Biochemist: The target is a single-stranded DNA-binding protein from Eubacteriales: MLRGIAIGRLVADPQLREIKKNGLTYKVCEFRIACQQRKDDVDFIKITAWRGMGDFIFKHCVKGQKVAILGRLKIPPYDKEKGRSYEPYIVCSEFEFADSKKKEAKAAPPHEEPGPDDENLYKTLSEDDLVNSDKEEKQC

The starting minibinder is: GIPEHILQDMIEYYQDMQVDLVSLKRRLARAIRNGSSKKRIRRIRRRLMKLMIQMVIMRELIIAFQNQ

Structure prediction before any mutation:
């Protein structure tokens, strides 16, 4: 497993790409960052971020935002069947704003105001479900 | 279909979600055992439910692409 760290500024606003099959859809956030080494030495790297992290980045980042990315570095193999190469990219595991411009609010969860929907969540997930799940796993 | 490396990324992300599921289940059990606030317990349960829904969607997509 290769890991990478990249610090740089978004080249453009992040995009949500959809993966669709059989009526199911999953969204992944894609963007590129410019990592300046020297005045005339800039490296570009593609970043992908899956749903939770991706949704946050899509909502709160724009072109020019400085970020720090840690994740799995992917160097796709040459595709012999299609006769093409794919660019390297980082699958984001950790994300930080890297400039001091107001910690982008709305990254955090909302207020803890109890609503009817929040109380229904207790009915869906219970302590007994956790215990039963553990017992079922041990029977294998 | 999708490129093979993208399918592999989906599989790896699903494995990450499985690890997160175990971690969240342990955190919930610990919070209940330690008498944490109702608000904290509810928050962990909400995260757990959201993760389980996302895992079902990702698993079904992986299966659909593998059967093509």
């Amino acid at each position: 497993m290769l890991r990478g760290i990249a610090i740089g500024r978004l080249v453009a606003d992040p995009q949500l790409r959809e993966i669709k099959k059989n009526g199911l859809t999953y969204k992944v956030c894609e963007f590129r960052i410019a990592c300046q080494q020297r005045k005339d030495d800039v490296d570009f790297i593609k970043i992908t971020a899956w749903r939770g992290m991706g949704d946050f980045i899509f909502k709160h980042c724009v072109k020019g935002q400085k970020v720090a990315i840690l994740g799995r570095l992917k160097i796709p193999p040459y595709d012999k069947e299609k006769g093409r190469s794919y660019e390297p990219y980082i699958v984001c595991s950790e994300f930080e704003f890297a400039d001091s411009k107001k910690k982008e609010a709305k990254a955090a969860p909302p207020h803890e105001e109890p609503g009817p929907d929040d109380e229904n969540l207790y009915k869906t997930l219970s302590e007994d479900d956790l215990v039963n799940s553990d017992k079922e796993e041990k029977q294998c | 279909g999708i490129p093979e490396h993208i399918l592999q990324d989906m599989i790896e992300y699903y494995q990450d979600m499985q690890v997160d599921l175990v971690s969240l289940k342990r955190r919930l059990a610990r919070a209940i055992r330690n008498g944490s606030s109702k608000k904290r317990i509810r928050r962990i349960r909400r995260r757990l439910m959201k993760l389980m829904i996302q895992m079902v969607i990702m698993r079904e997509l992986i299966i659909a692409f593998q059967n093509q």

Structural biologist: All structures and outcomes here are computed predictions, and none has been checked by experiment.

Biochemist: The first trial puts S23->R and E60->G into the binder. What happens?

Structural biologist: S23 has no regular partner, while E60 rests against target L24. The predicted effect is positive, making this the current lead. R23 stays free, G60 only grazes target L24, and the binder shifts so that its L61 also reaches target K20. That repositioning may be what helps.

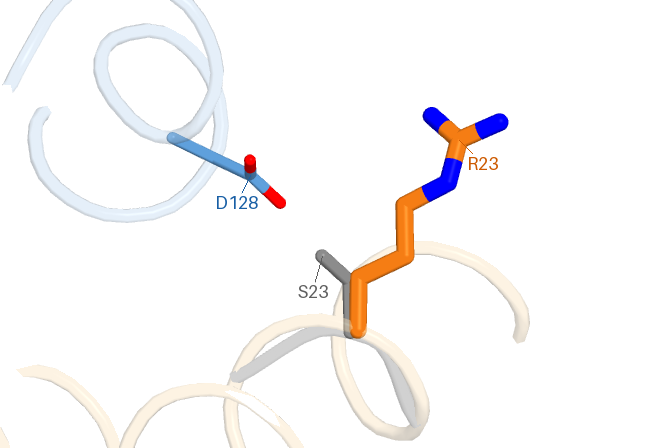
S23->R near target D128, with the old side chain gray, the new one orange and target residues blue. Throughout, dashed lines are the polar contacts of just the one model drawn; the text goes by what most predictions agree on, which may be fewer bonds.

Biochemist: What about R47->N with A64->Y?

Structural biologist: R47 lies against target L121, and A64 against target K21. The predicted effect is strongly negative. N47 loses its contact, while Y64 touches target K21 and N22 in an altered pose. The bulky ring may fit poorly there, but the two mutations can't be separated.

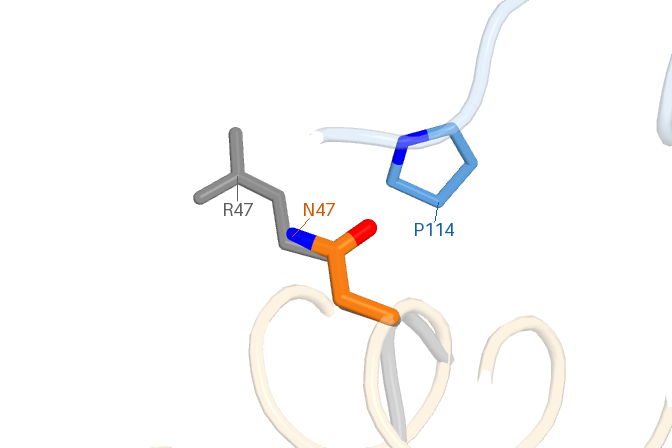
R47->N, shown with target P114.

Biochemist: And I6->V with R47->E?

Structural biologist: I6 brushes target I19 and Y89, and R47 touches target L121. The prediction is essentially unchanged, so the current lead stays. V6 brushes only I19 and E47 has no partner, but the binder gains packing on target Y122 and L130, perhaps offsetting the losses.

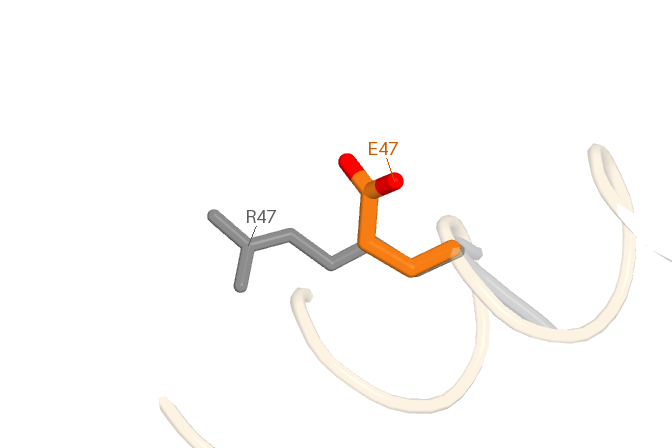
R47->E, with no target residue close enough to draw.

Biochemist: How do D20->N and L61->V fare?

Structural biologist: D20 has no consistent contact, whereas L61, on the second helix, nestles among target K20, K21, L24 and Y26. Here the predicted effect is negative. V61 keeps only target L24, and binder Y13 slips off target Y26. Valine probably lacks the reach to fill this patch, and new contacts elsewhere don't compensate.

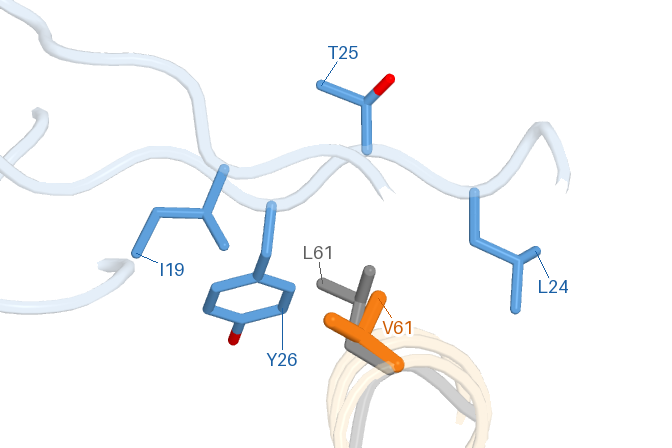
L61->V beside target I19, L24, T25 and Y26.

Biochemist: Next, I57->Y with Q68->Y?

Structural biologist: I57 sits on target Y26, and Q68, at the binder's end, on target K21. The predicted effect is sharply negative. No reliable pose emerges, so crowding by the two larger side chains is only a guess.

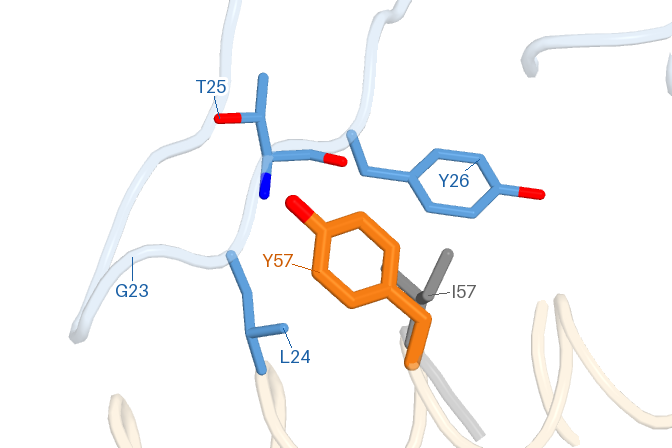
I57->Y overlaid on the earlier pose, near target L24, T25 and Y26.

Biochemist: What comes of M10->Q with Q54->N?

Structural biologist: M10 lies against target I19 and W50, and Q54 hydrogen-bonds to target Y26. The pair has a large negative predicted effect, leaving the binder's placement uncertain. A polar amide may suit that greasy patch poorly, and asparagine may be too short for the hydrogen bond.

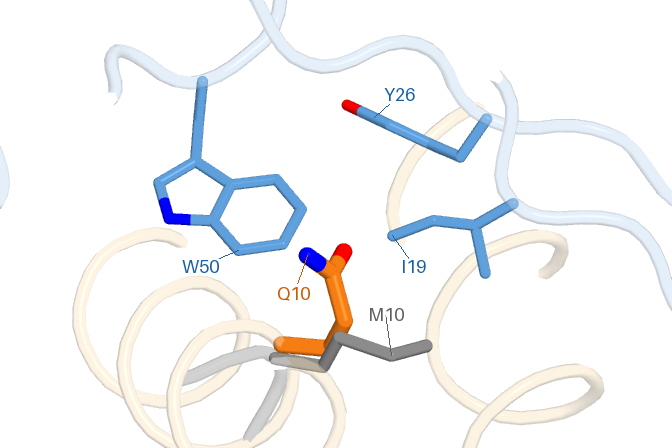
M10->Q overlaid on the earlier pose, with target I19, Y26 and W50.

Biochemist: And R30->Q with R47->I?

Structural biologist: R30 has no stable partner, and R47 touches target L121. The predicted effect is positive, and both mutations join the current lead. Neither new residue holds a contact, but the binder moves and its R27 meets target D117. The benefit seems indirect.

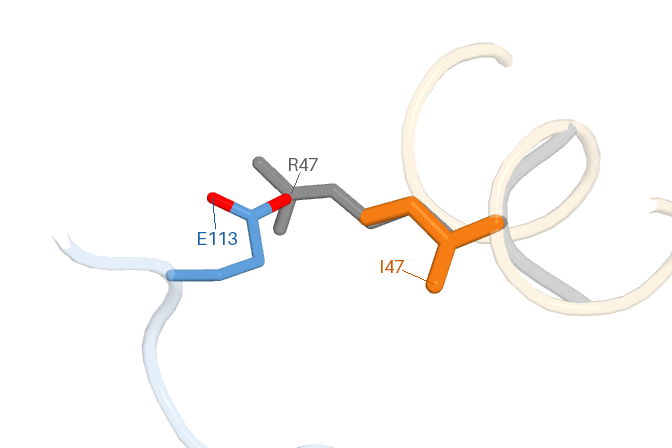
R47->I, shown with target E113.

Biochemist: What do R33->A and Q54->E do?

Structural biologist: R33 is free of the target, while Q54 hydrogen-bonds to target Y26 and leans on both Y26 and R51. The predicted effect is neutral, and neither is kept. E54 loses R51, and binder R27 leaves target D117. Yet glutamate matches glutamine's length and preserves both interactions with Y26, which may be enough.

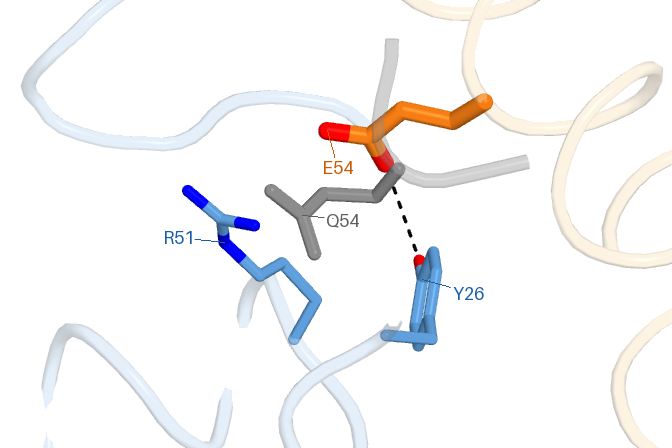
Q54->E beside target Y26 and R51.

Biochemist: How about D16->L with I47->R?

Structural biologist: D16, on the first helix, forms a salt bridge with target R72, and I47 has no regular partner. The predicted effect is strongly negative, with no dependable pose. Leucine cannot make that bridge, but this pairing doesn't establish its loss as the cause.

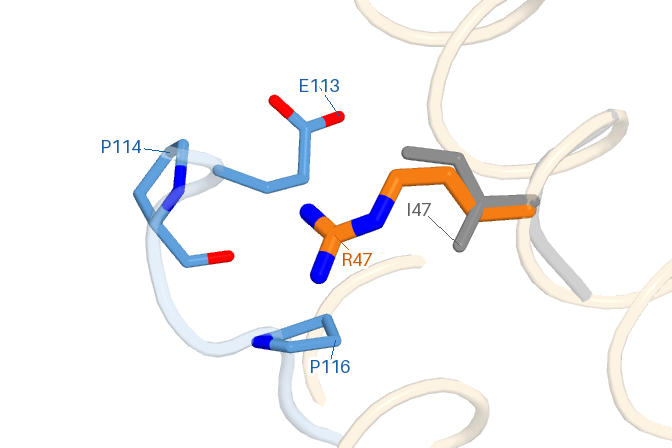
I47->R overlaid on the earlier pose, near target E113, P114 and P116.

Biochemist: Then Y13->E with R45->K?

Structural biologist: Y13 rests against target Y26 and W50, while R45 has no lasting contact in the current lead. This trial's predicted effect is positive, so both carry forward. E13 keeps W50, binder M17 now meets target Y26 and R51, and binder D20 bridges to R51, though binder R27 loses target D117. Removing the ring may let the first helix settle against R51, whose charge suits an acidic neighbour.

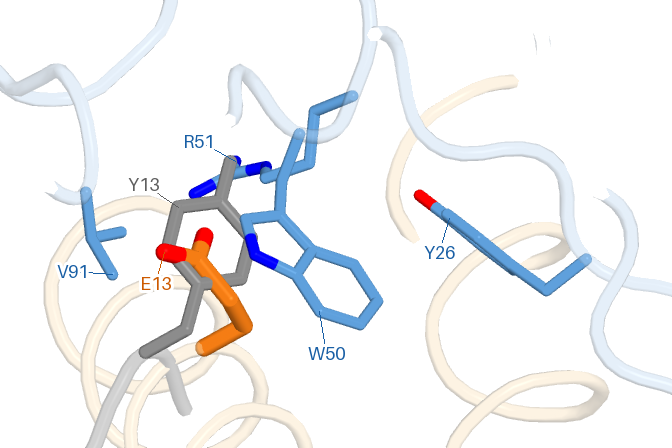
Y13->E among target Y26, W50, R51 and V91.

Biochemist: What follows from D9->Y and F65->L?

Structural biologist: D9 forms a salt bridge with target K74 and a hydrogen bond with target Y89, and F65 covers target I19 and K21. The predicted effect is heavily negative, and the binder can't be placed with confidence. Losing a small, well-paired acid is a plausible cause, though losing the ring at 65 could contribute.

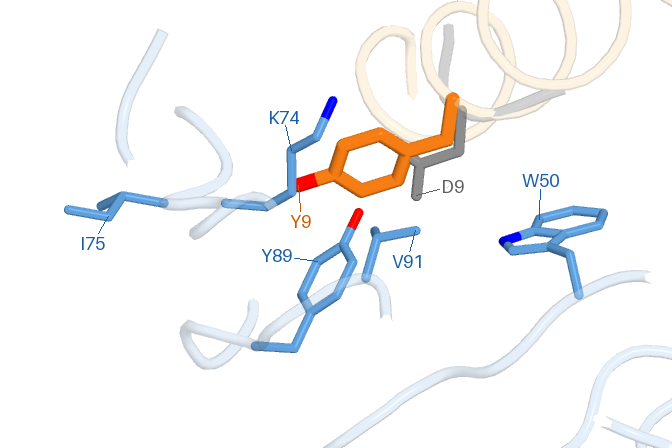
D9->Y overlaid on the earlier pose, near target W50, K74 and Y89.

Biochemist: And F65->Y with Q68->E?

Structural biologist: F65 covers target I19 and K21, and Q68 just grazes K21. The prediction hardly changes, so the current lead stands. Y65 keeps the packing and hydrogen-bonds to the backbone of target K20, while E68 bridges to K21. Such polar bonds may do little more than replace bonds to water.

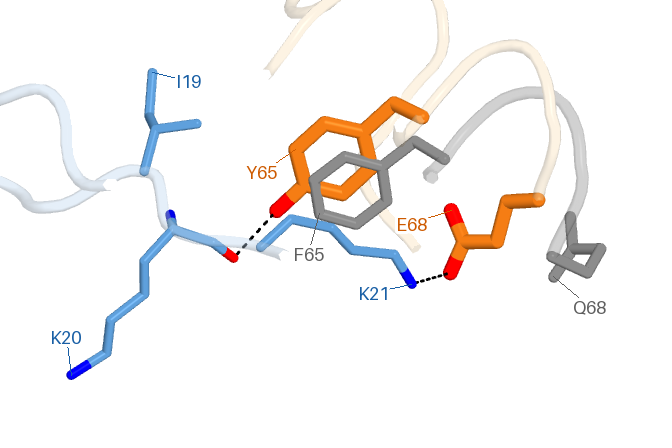
F65->Y and Q68->E beside target I19, K20 and K21.

Biochemist: What about D16->E with D20->T?

Structural biologist: Both aspartates form salt bridges, D16 with target R72 and D20 with target R51. A negative effect is predicted. E16 only skims R72 despite keeping its charge, and T20 has no partner. Losing both bridges with nothing in return probably accounts for it.

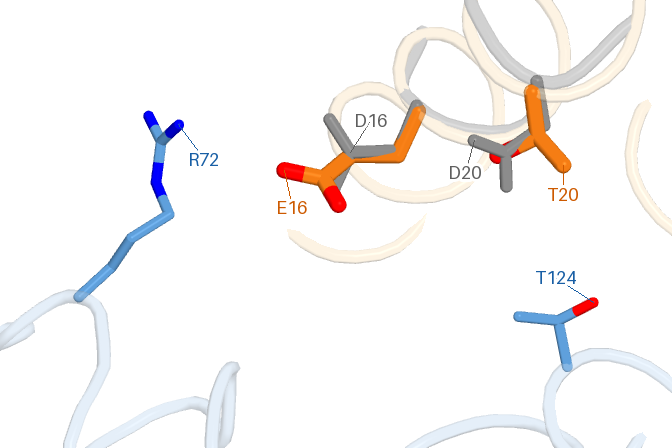
D20->T and D16->E, shown with target R72 and T124.

Biochemist: How do L24->I and I47->R fare in the binder?

Structural biologist: Neither original residue steadily touches the target. The predicted effect is neutral, and both mutations are left behind. I24 remains free and R47 merely brushes target E113, so little seems gained or lost.

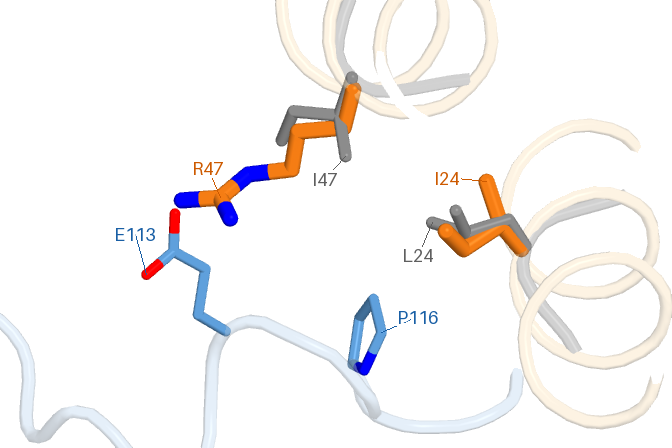
I47->R and L24->I, shown with target E113 and P116.

Biochemist: And R27->Y with I47->E?

Structural biologist: R27 now forms a salt bridge with target D129, while I47 is unengaged. There is no appreciable predicted change, and the current lead remains. Neither replacement holds a contact, suggesting that this bridge is dispensable.

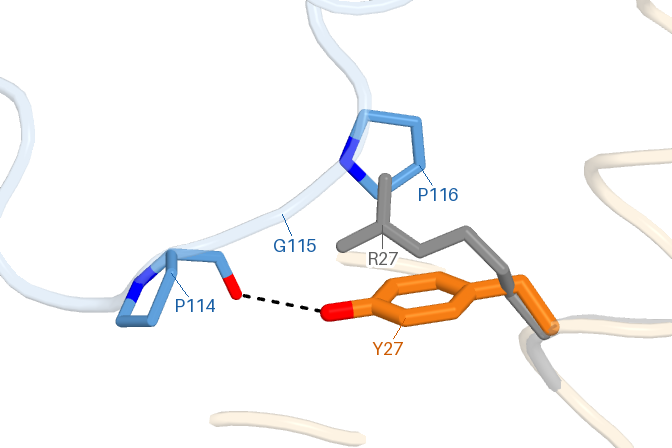
R27->Y near target P114, G115 and P116.

Biochemist: What happens with D16->L and M17->A?

Structural biologist: D16 bridges to target R72, and M17 lies against target Y26 and R51. The predicted effect is positive, giving a new current lead. L16 only grazes R51 and R72, and A17 keeps R51. The backbone of binder E13 gains a hydrogen bond to R51, while binder I2 and L24 reach target I19 and L121, respectively. D16->L fares badly alongside I47->R, so context appears to matter: here the small alanine may let the helix reseat.

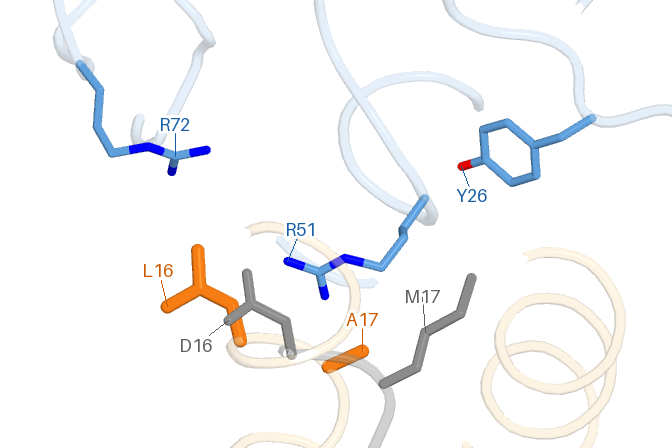
M17->A and D16->L beside target Y26, R51 and R72.

Biochemist: Which design is best overall?

Structural biologist: That one, with a predicted interface far better than the start's. It carries Y13->E, D16->L, M17->A, S23->R, R30->Q, R45->K, R47->I and E60->G.

Its sequence is: GIPEHILQDMIEEYQLAQVDLVRLKRRLAQAIRNGSSKKRIRRIKRILMKLMIQMVIMRGLIIAFQNQ

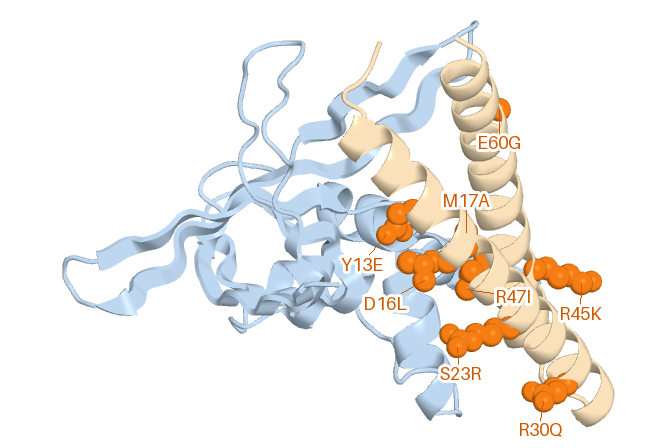
The final complex, with the target pale blue, the binder pale orange and changed side chains as orange spheres.

Biochemist: So what does this target want from a binder?

Structural biologist: The predictions favor acids on the first helix facing the target's basic residues: D9 with K74, E12 with R72 and K74, E13 with R51 and R72, and D20 with R51. Beside them, a small residue at 17 paired with leucine at 16 does well.

They also favor substantial hydrophobic side chains, binder M10, I57, M58 and L61, over the patch formed by target I19, L24, Y26 and W50. Binder position 65 accepts phenylalanine or tyrosine against target I19 and K21, and position 54 accepts glutamine or glutamate. Contacts with the target's C-terminal stretch vary between poses and look less dependable.

The predictions discourage shortening binder 54 or 61, making 10 polar, removing the acids at 9 or 20, and placing tyrosine at 57, 64 or 68. Each warning comes from paired mutations, so the share of any single one remains an inference.